Researcher: A histidine on a loop of bacterial methionine aminopeptidase stands out at this site, surrounded by aromatic side chains from a 64-residue minibinder.

The target sequence is: MIFLKNNSEIENLYCAGQIVKETLLMLEEHIVPGVTSLDLDKMAEEFIISKKSKPGFKGMYGYPFTICSSVDNQVVHGLPNKDKLFEGQIISIDVGSIYNDYFGDHAKTFAVGKIDNDKEKLLRVTEECLYKGIEKAVVNNKIGDISNAIQKNAEKHGFGVVRELVGHGIGKNLHEEPQVPNFGSADTGPLIQEGMCLAIEPMINMGTHEVLTESDKWTISTKDGLCSAHFEHSIAVLKNEIKILSK

The starting binder is: MSDDEAFEKMQRLDKAAGEEFDDDEEEEVDELAFRIWRGWQSGKISDEDSEELMRLYKKYLERR

A model of the two together, with the target as the first chain:
Amino acid sequence: MIFLKNNSEIENLYCAGQIVKETLLMLEEHIVPGVTSLDLDKMAEEFIISKKSKPGFKGMYGYPFTICSSVDNQVVHGLPNKDKLFEGQIISIDVGSIYNDYFGDHAKTFAVGKIDNDKEKLLRVTEECLYKGIEKAVVNNKIGDISNAIQKNAEKHGFGVVRELVGHGIGKNLHEEPQVPNFGSADTGPLIQEGMCLAIEPMINMGTHEVLTESDKWTISTKDGLCSAHFEHSIAVLKNEIKILSK
Amino acid sequence: MSDDEAFEKMQRLDKAAGEEFDDDEEEEVDELAFRIWRGWQSGKISDEDSEELMRLYKKYLERR
Repeated sequence: MIFLKNNSEIENLYCAGQIVKETLLMLEEHIVPGVTSLDLDKMAEEFIISKKSKPGFKGMYGYPFTICSSVDNQVVHGLPNKDKLFEGQIISIDVGSIYNDYFGDHAKTFAVGKIDNDKEKLLRVTEECLYKGIEKAVVNNKIGDISNAIQKNAEKHGFGVVRELVGHGIGKNLHEEPQVPNFGSADTGPLIQEGMCLAIEPMINMGTHEVLTESDKWTISTKDGLCSAHFEHSIAVLKNEIKILSK
Repeated sequence: MSDDEAFEKMQRLDKAAGEEFDDDEEEEVDELAFRIWRGWQSGKISDEDSEELMRLYKKYLERR
């Protein structure tokens, strides 16, 4: 069932979204050579708690950390660990919050020091895919319009679009209907309605779209070993505008 | 039941487990919740996982 949110519910979602926005802004300052993703996880958790909020991912389906930290060829759901980051890597950080029973969900891919031009293009294009998808999240469009806009922009640059993982509705549950694929045909899928709250999250591979699940059961990586980038906003569909909850 | 219905029931169960269940009960729910979440995203929740979901849902949420 697709839940449409009223103004009061959207205000709580906005507060939750601002907390994860501020969390990633804070973490960005610490993403330098020599830091570990476990250090970043601890910082994120302390920050979220300091905002009278709860980590949104911790405990969800048995997930044991506050952030997901996905390095280079890892697409999503990478586990924080003690390996030091080094210059030239990219790291995707996804973070969730719970504020007054409502979820925030936000992700960005960051450079560790100076990165190659091909990695820089991947990050720029993936973030562009996110905003091109968001532009389509207007009343009376279809979910497939979001999906198509993301896919077209990524494939125009020769990048692969991950199929196995999708954006979603967000509210009192982290994951709600509808699913928001990053690929598909325009004018397909559910009608976009006022009060829909969506997590739109392109996962874009430098190479082919194919992925595999690592032996830890959580980490999704590219099959070809090339890099992947992940950018996500939570949004609310209003009557005459789109409110980006995590911006 | 549909994949969306199964996922919705799983989320209600997972929420209750985090709030009310002991560690062993929560772990049982988490293992199933993970499989159902991954199946929901791929459009392939197995009949076996759906049956186990209904068993746990009745066991934990339909009791007073």

Modeller: That histidine is the target's H175, and binder helices 1 and 2 both reach it. Every structure and outcome here reflects a computed picture of the interface rather than a laboratory measurement.

Researcher: What does F34→Y do on binder helix 2?

Modeller: Predicted affinity decreases, so the starting design stays. F34 rests against target W218. Tyrosine keeps that contact and adds a hydrogen bond to the backbone of target K217, so the contacts don't explain the decline.

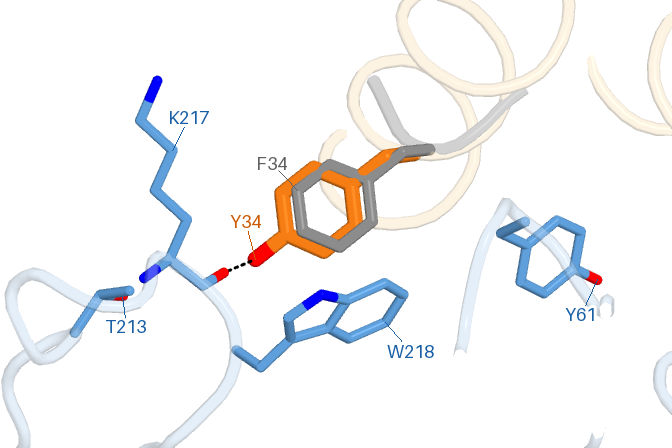
F34→Y, with the old side chain in gray, the new one in orange, and target Y61, T213, K217 and W218 in blue. Here and below, any dashes link polar atoms that lie close in one sampled model; a bond that most other predictions lack is treated as absent in the text.

Researcher: And D30→M + F34→Y, both on helix 2?

Modeller: The pair is predicted to be damaging and is dropped. Originally, D30 lies against target Y61 and G62, and F34 against target W218. The variant can't be placed reliably, so its new contacts are unknown.

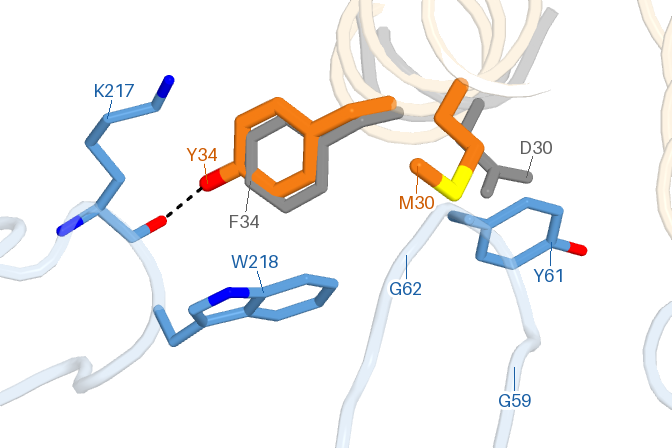
D30→M + F34→Y, with target G59, Y61, G62, K217 and W218.

Researcher: What about F7→Y on helix 1?

Modeller: Predicted affinity decreases sharply, and F7 stays. Its ring sits against target H175, whereas the tyrosine variant has no dependable binding arrangement. Only a hydroxyl is added, which suggests that this spot lacks either room or a polar partner for it.

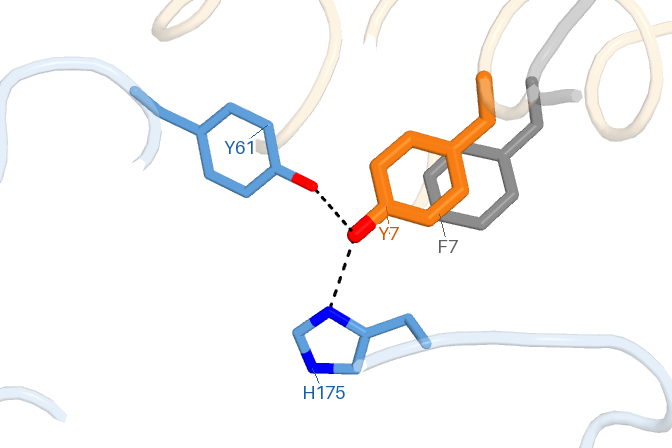
F7→Y, beside target Y61 and H175.

Researcher: How does Q11→L + W40→F fare, spanning helices 1 and 2?

Modeller: It is predicted to be severely damaging and is discarded. Q11 touches target N173 and hydrogen-bonds to the backbone of target H175, while W40 covers target H175, E176 and Q179. Leucine's side chain can't form that bond, and phenylalanine offers less surface. Either could matter, but the variant's placement is uncertain.

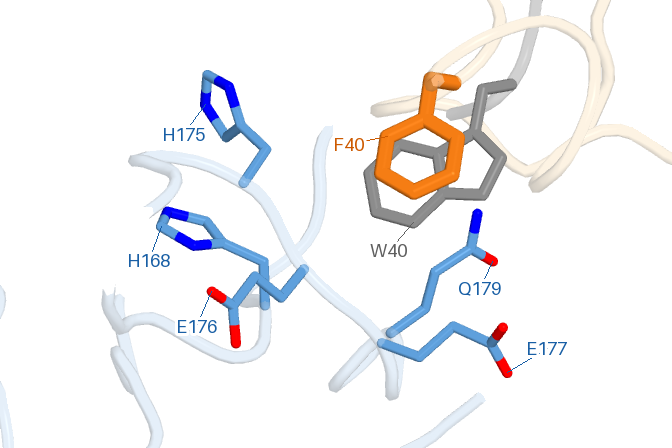
W40→F, among target H168, H175, E176, E177 and Q179.

Researcher: What follows from D4→N, near the start of helix 1?

Modeller: Predicted affinity increases, making this the running best. D4 holds a negative charge against the target's negative E177. Asparagine is similar in size but neutral, and it keeps the packing while hydrogen-bonding to E177. Trading repulsion for attraction probably explains the gain.

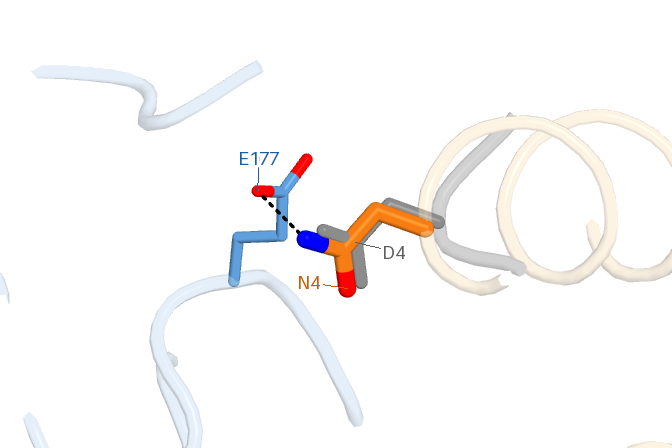
D4→N, next to target E177.

Researcher: With N4 in place, what about G18→Q + D23→T, on helices 1 and 2?

Modeller: They are predicted to be tolerated, without gain, so neither is kept. Glutamine just grazes target M60, where glycine had no stable partner, and position 23 has no lasting contact either way. Binder M10 also loses its contact with target Y61.

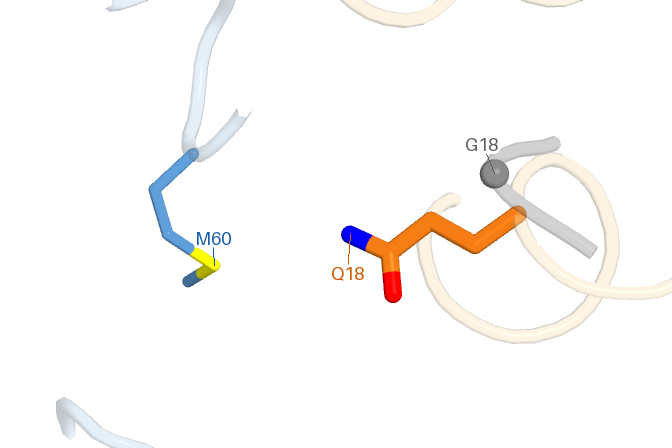
G18→Q, with target M60.

Researcher: And F34→Q + Q41→V, along helix 2?

Modeller: Predicted affinity decreases, and the running best stands. Q34 still touches target W218 and adds packing and a backbone hydrogen bond with target Y61. Q41 lies against target L165 and V166, but valine reaches only V166. Binder D30 gains a bond to the backbone of target G62, while binder W37 loses target W218. Lost packing may outweigh the new bonds, though neither change is isolated.

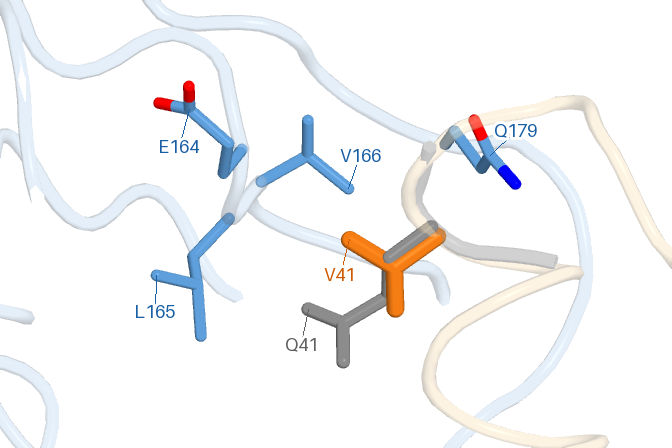
Q41→V, with target E164, L165, V166 and Q179.

Researcher: What happens with M10→I on helix 1?

Modeller: Predicted affinity is about level, and methionine stays. The shorter, branched isoleucine gives up methionine's contact with target Y61, suggesting that this contact contributes little.

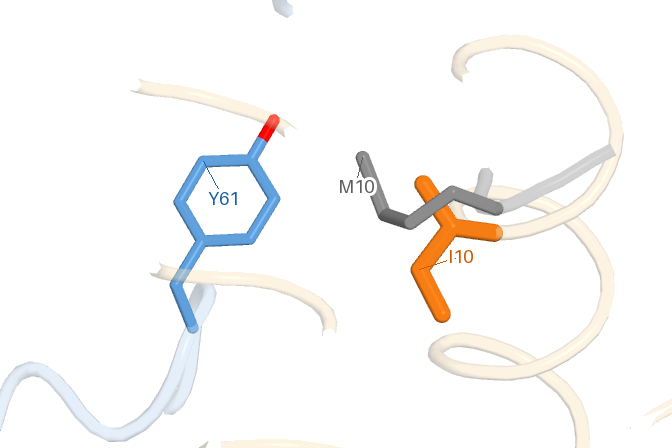
M10→I, with target Y61.

Researcher: How about Q41→E + Y60→I, on binder helices 2 and 3?

Modeller: The prediction is essentially unchanged, so the running best holds. Glutamine's packing against target L165 and V166 becomes a light brush with those residues and target E164 and Q179. Binder position 60 has no steady partner before or after. Binder K15 gains a hydrogen bond to target N173, which might compensate.

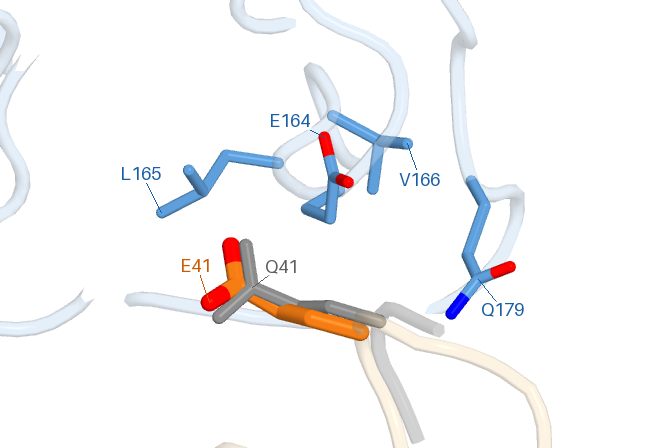
Q41→E, near target E164, L165, V166 and Q179.

Researcher: What does Q11→E + W37→F do, across helices 1 and 2?

Modeller: This variant is predicted to be damaging and is set aside. Position 11 trades its contacts with target N173 and H175 for a hydrogen bond to target Y61. W37 spans target Y61, H77, H175 and W218, while phenylalanine retains only Y61 and H175. The smaller ring may underfill that space, but the glutamate could also be responsible.

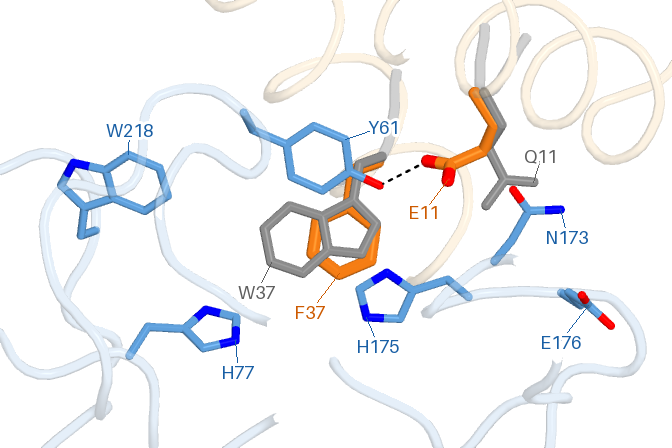
Q11→E + W37→F, amid target Y61, H77, N173, H175, E176 and W218.

Researcher: And F7→A + E8→D, neighbours on helix 1?

Modeller: There is a large decrease in predicted affinity, so both are dropped. Alanine removes the ring that meets target H175, and aspartate retains the negative charge that E8 holds near target E177. No trustworthy placement emerges. Given the tyrosine result, losing F7 is a plausible cause, although this pair doesn't isolate it.

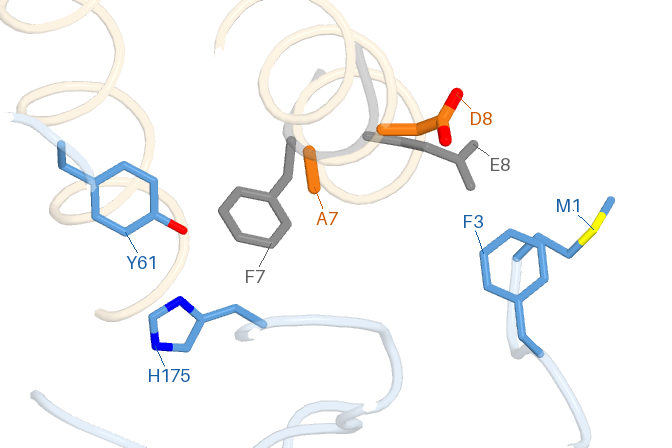
F7→A + E8→D, laid onto the earlier design's pose, with target M1, F3, Y61 and H175.

Researcher: What about Q41→M alone?

Modeller: It is predicted to be tolerated but brings no advantage, so Q41 remains. Methionine keeps target L165 and loses V166, while binder W40 picks up target H168. A flexible nonpolar chain seems to serve about as well as glutamine beside this hydrophobic patch.

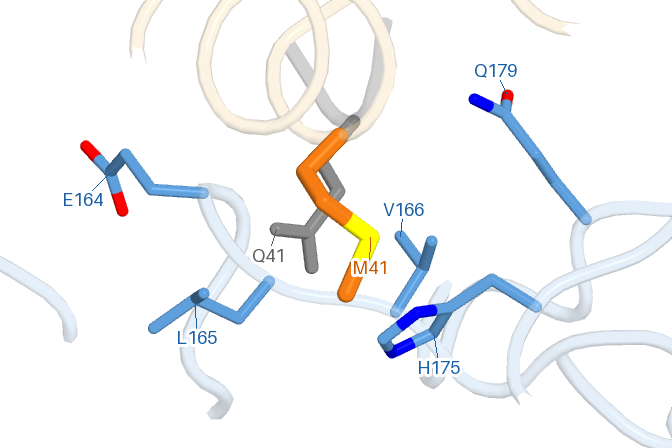
Q41→M, with target E164, L165, V166, H175 and Q179.

Researcher: How does D14→I + Q41→S compare, on helices 1 and 2?

Modeller: Predicted affinity hardly moves, and neither is carried forward. D14 only skims target M60 and Y61, whereas isoleucine settles against Y61. Serine replaces glutamine's packing with glancing contacts at target E164, V166 and Q179. Binder M10 loses target Y61, and binder Q11 loses target N173 and H175. The gains and losses may cancel.

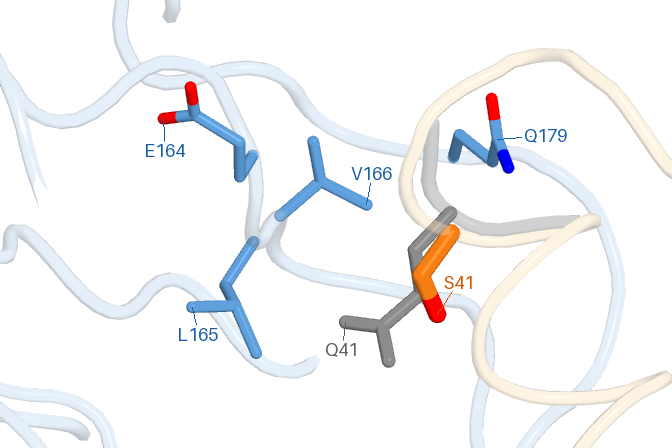
Q41→S, near target E164, L165, V166 and Q179.

Researcher: And E8→R + Q41→L?

Modeller: The pair is predicted to be neutral, leaving the running best in place. Arginine turns the repulsion with target E177 into a salt bridge, and leucine keeps target L165 but not V166. Binder W40 and S42 gain target H168 and E164, respectively. However, binder Q11 slips off target N173, and binder D30 off target Y61 and G62, perhaps offsetting the better charge match.

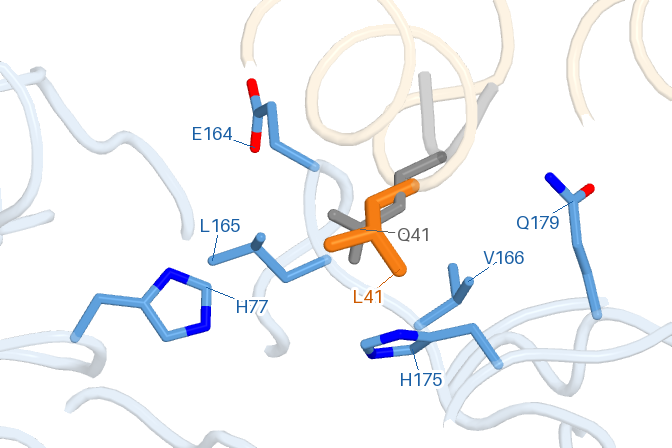
Q41→L, with target H77, E164, L165, V166, H175 and Q179.

Researcher: What comes of G18→Q + F34→Y?

Modeller: Together they are predicted to be advantageous, and both join N4 in the running best. Unlike glycine, Q18 reaches target G59 and hydrogen-bonds to its backbone. Y34 keeps target W218 and bonds to the backbone of target K217. Binder W40 gains target H168, while binder W37 loses target W218.

F34→Y alone was unfavorable in the starting design, and G18→Q was neutral alongside D23→T. The benefit may therefore depend on the combination or on the N4 background.

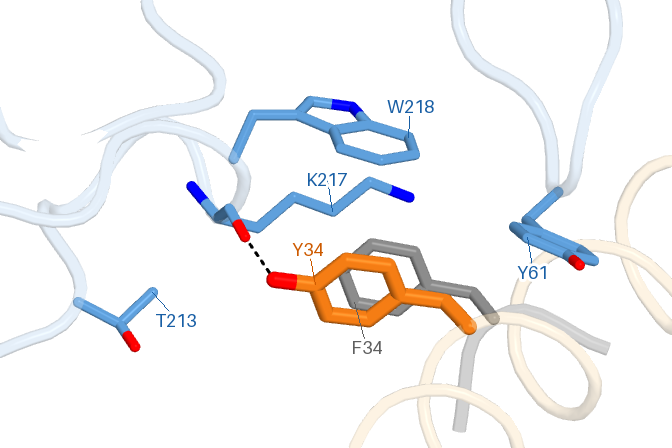
F34→Y, beside target Y61, T213, K217 and W218.

Researcher: What about E8→R + Q11→N, a turn apart on helix 1?

Modeller: Predicted affinity increases, and this becomes the running best. E8 bonds to the backbone of target M1 but sits near the like-charged target E177. R8 rests against M1 and forms a salt bridge with E177. The shorter N11 preserves the bond to the backbone of target H175 and restores contact with target N173. Binder Y34 and W40 also gain target Y61 and E177, respectively. Charge matching and a closer fit may both help, but their shares can't be separated.

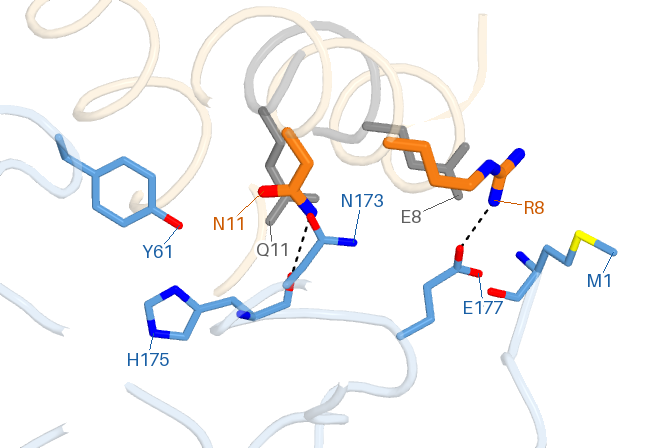
E8→R + Q11→N, with target M1, Y61, N173, H175 and E177.

Researcher: How does F7→I + N11→A fare on the same helix?

Modeller: It is predicted to be highly damaging, so F7 and N11 stay. The changes remove the flat ring against target H175 and the amide that bonds to its backbone and touches target N173. That probably loosens the hold on this loop, but the modelled arrangement is too uncertain to show new contacts.

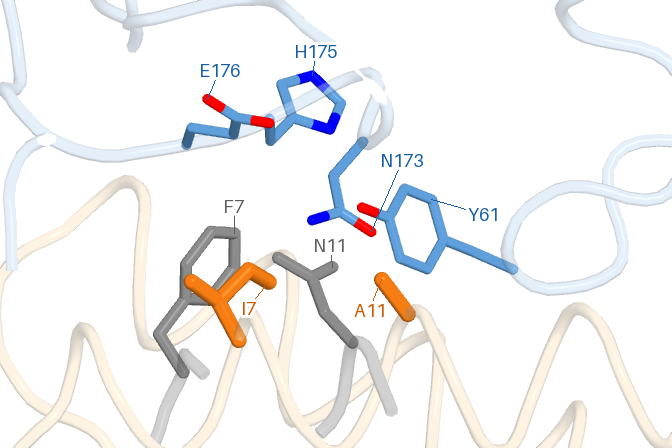
F7→I + N11→A, with target Y61, N173, H175 and E176.

Researcher: And D30→L on helix 2?

Modeller: Predicted affinity decreases, and D30 is retained. Aspartate touches target Y61 and G62, while leucine keeps only Y61, and binder M10 loses Y61. A small polar residue may suit this loop better. Still, these contacts vanish in some neutral variants, so their loss is an incomplete explanation.

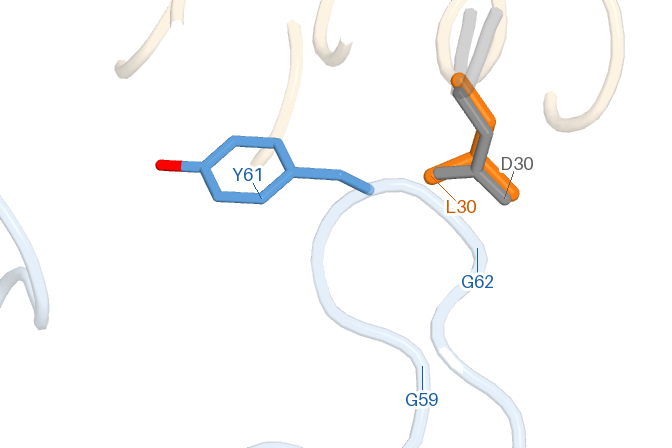
D30→L, near target G59, Y61 and G62.

Researcher: Which design is best overall?

Modeller: The one carrying D4→N + E8→R + Q11→N + G18→Q + F34→Y. It is predicted to be far better than the start, and its interface is modelled with confidence.

Its sequence is: MSDNEAFRKMNRLDKAAQEEFDDDEEEEVDELAYRIWRGWQSGKISDEDSEELMRLYKKYLERR

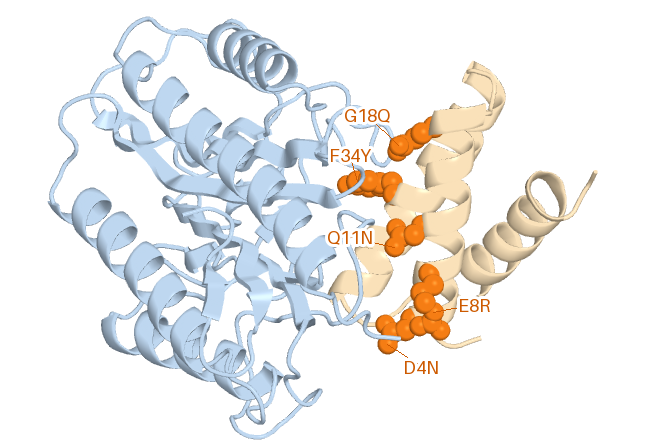
The whole final complex, with the target pale blue, the binder pale orange, and side chains that differ from the start as orange spheres.

Researcher: So what does this target want from a binder?

Modeller: The predictions favor an aromatic core. Binder F7 meets target H175, binder W37 spans target Y61, H77 and H175, and binder W40 covers target H168, E176, E177 and Q179. Near target E177, they favor a neutral hydrogen-bond donor at binder position 4, plus arginine at 8 when paired with asparagine at 11. Binder Y34 bridges target Y61 and W218, but it was favored only together with Q18, whose own contact doesn't persist in the final model.

Around that core, binder K15 bonds to the backbone of target K172, and binder R38 to target T213. Binder Q41 lies along target L165 and V166, though several replacements there are predicted to be tolerated, as is isoleucine at binder position 10.

The predictions argue against an acid at binder position 4, a larger hydrophobic residue at 30, and replacing F7, even with tyrosine. Shrinking W37 or W40 also looks risky, although that evidence comes only from paired changes.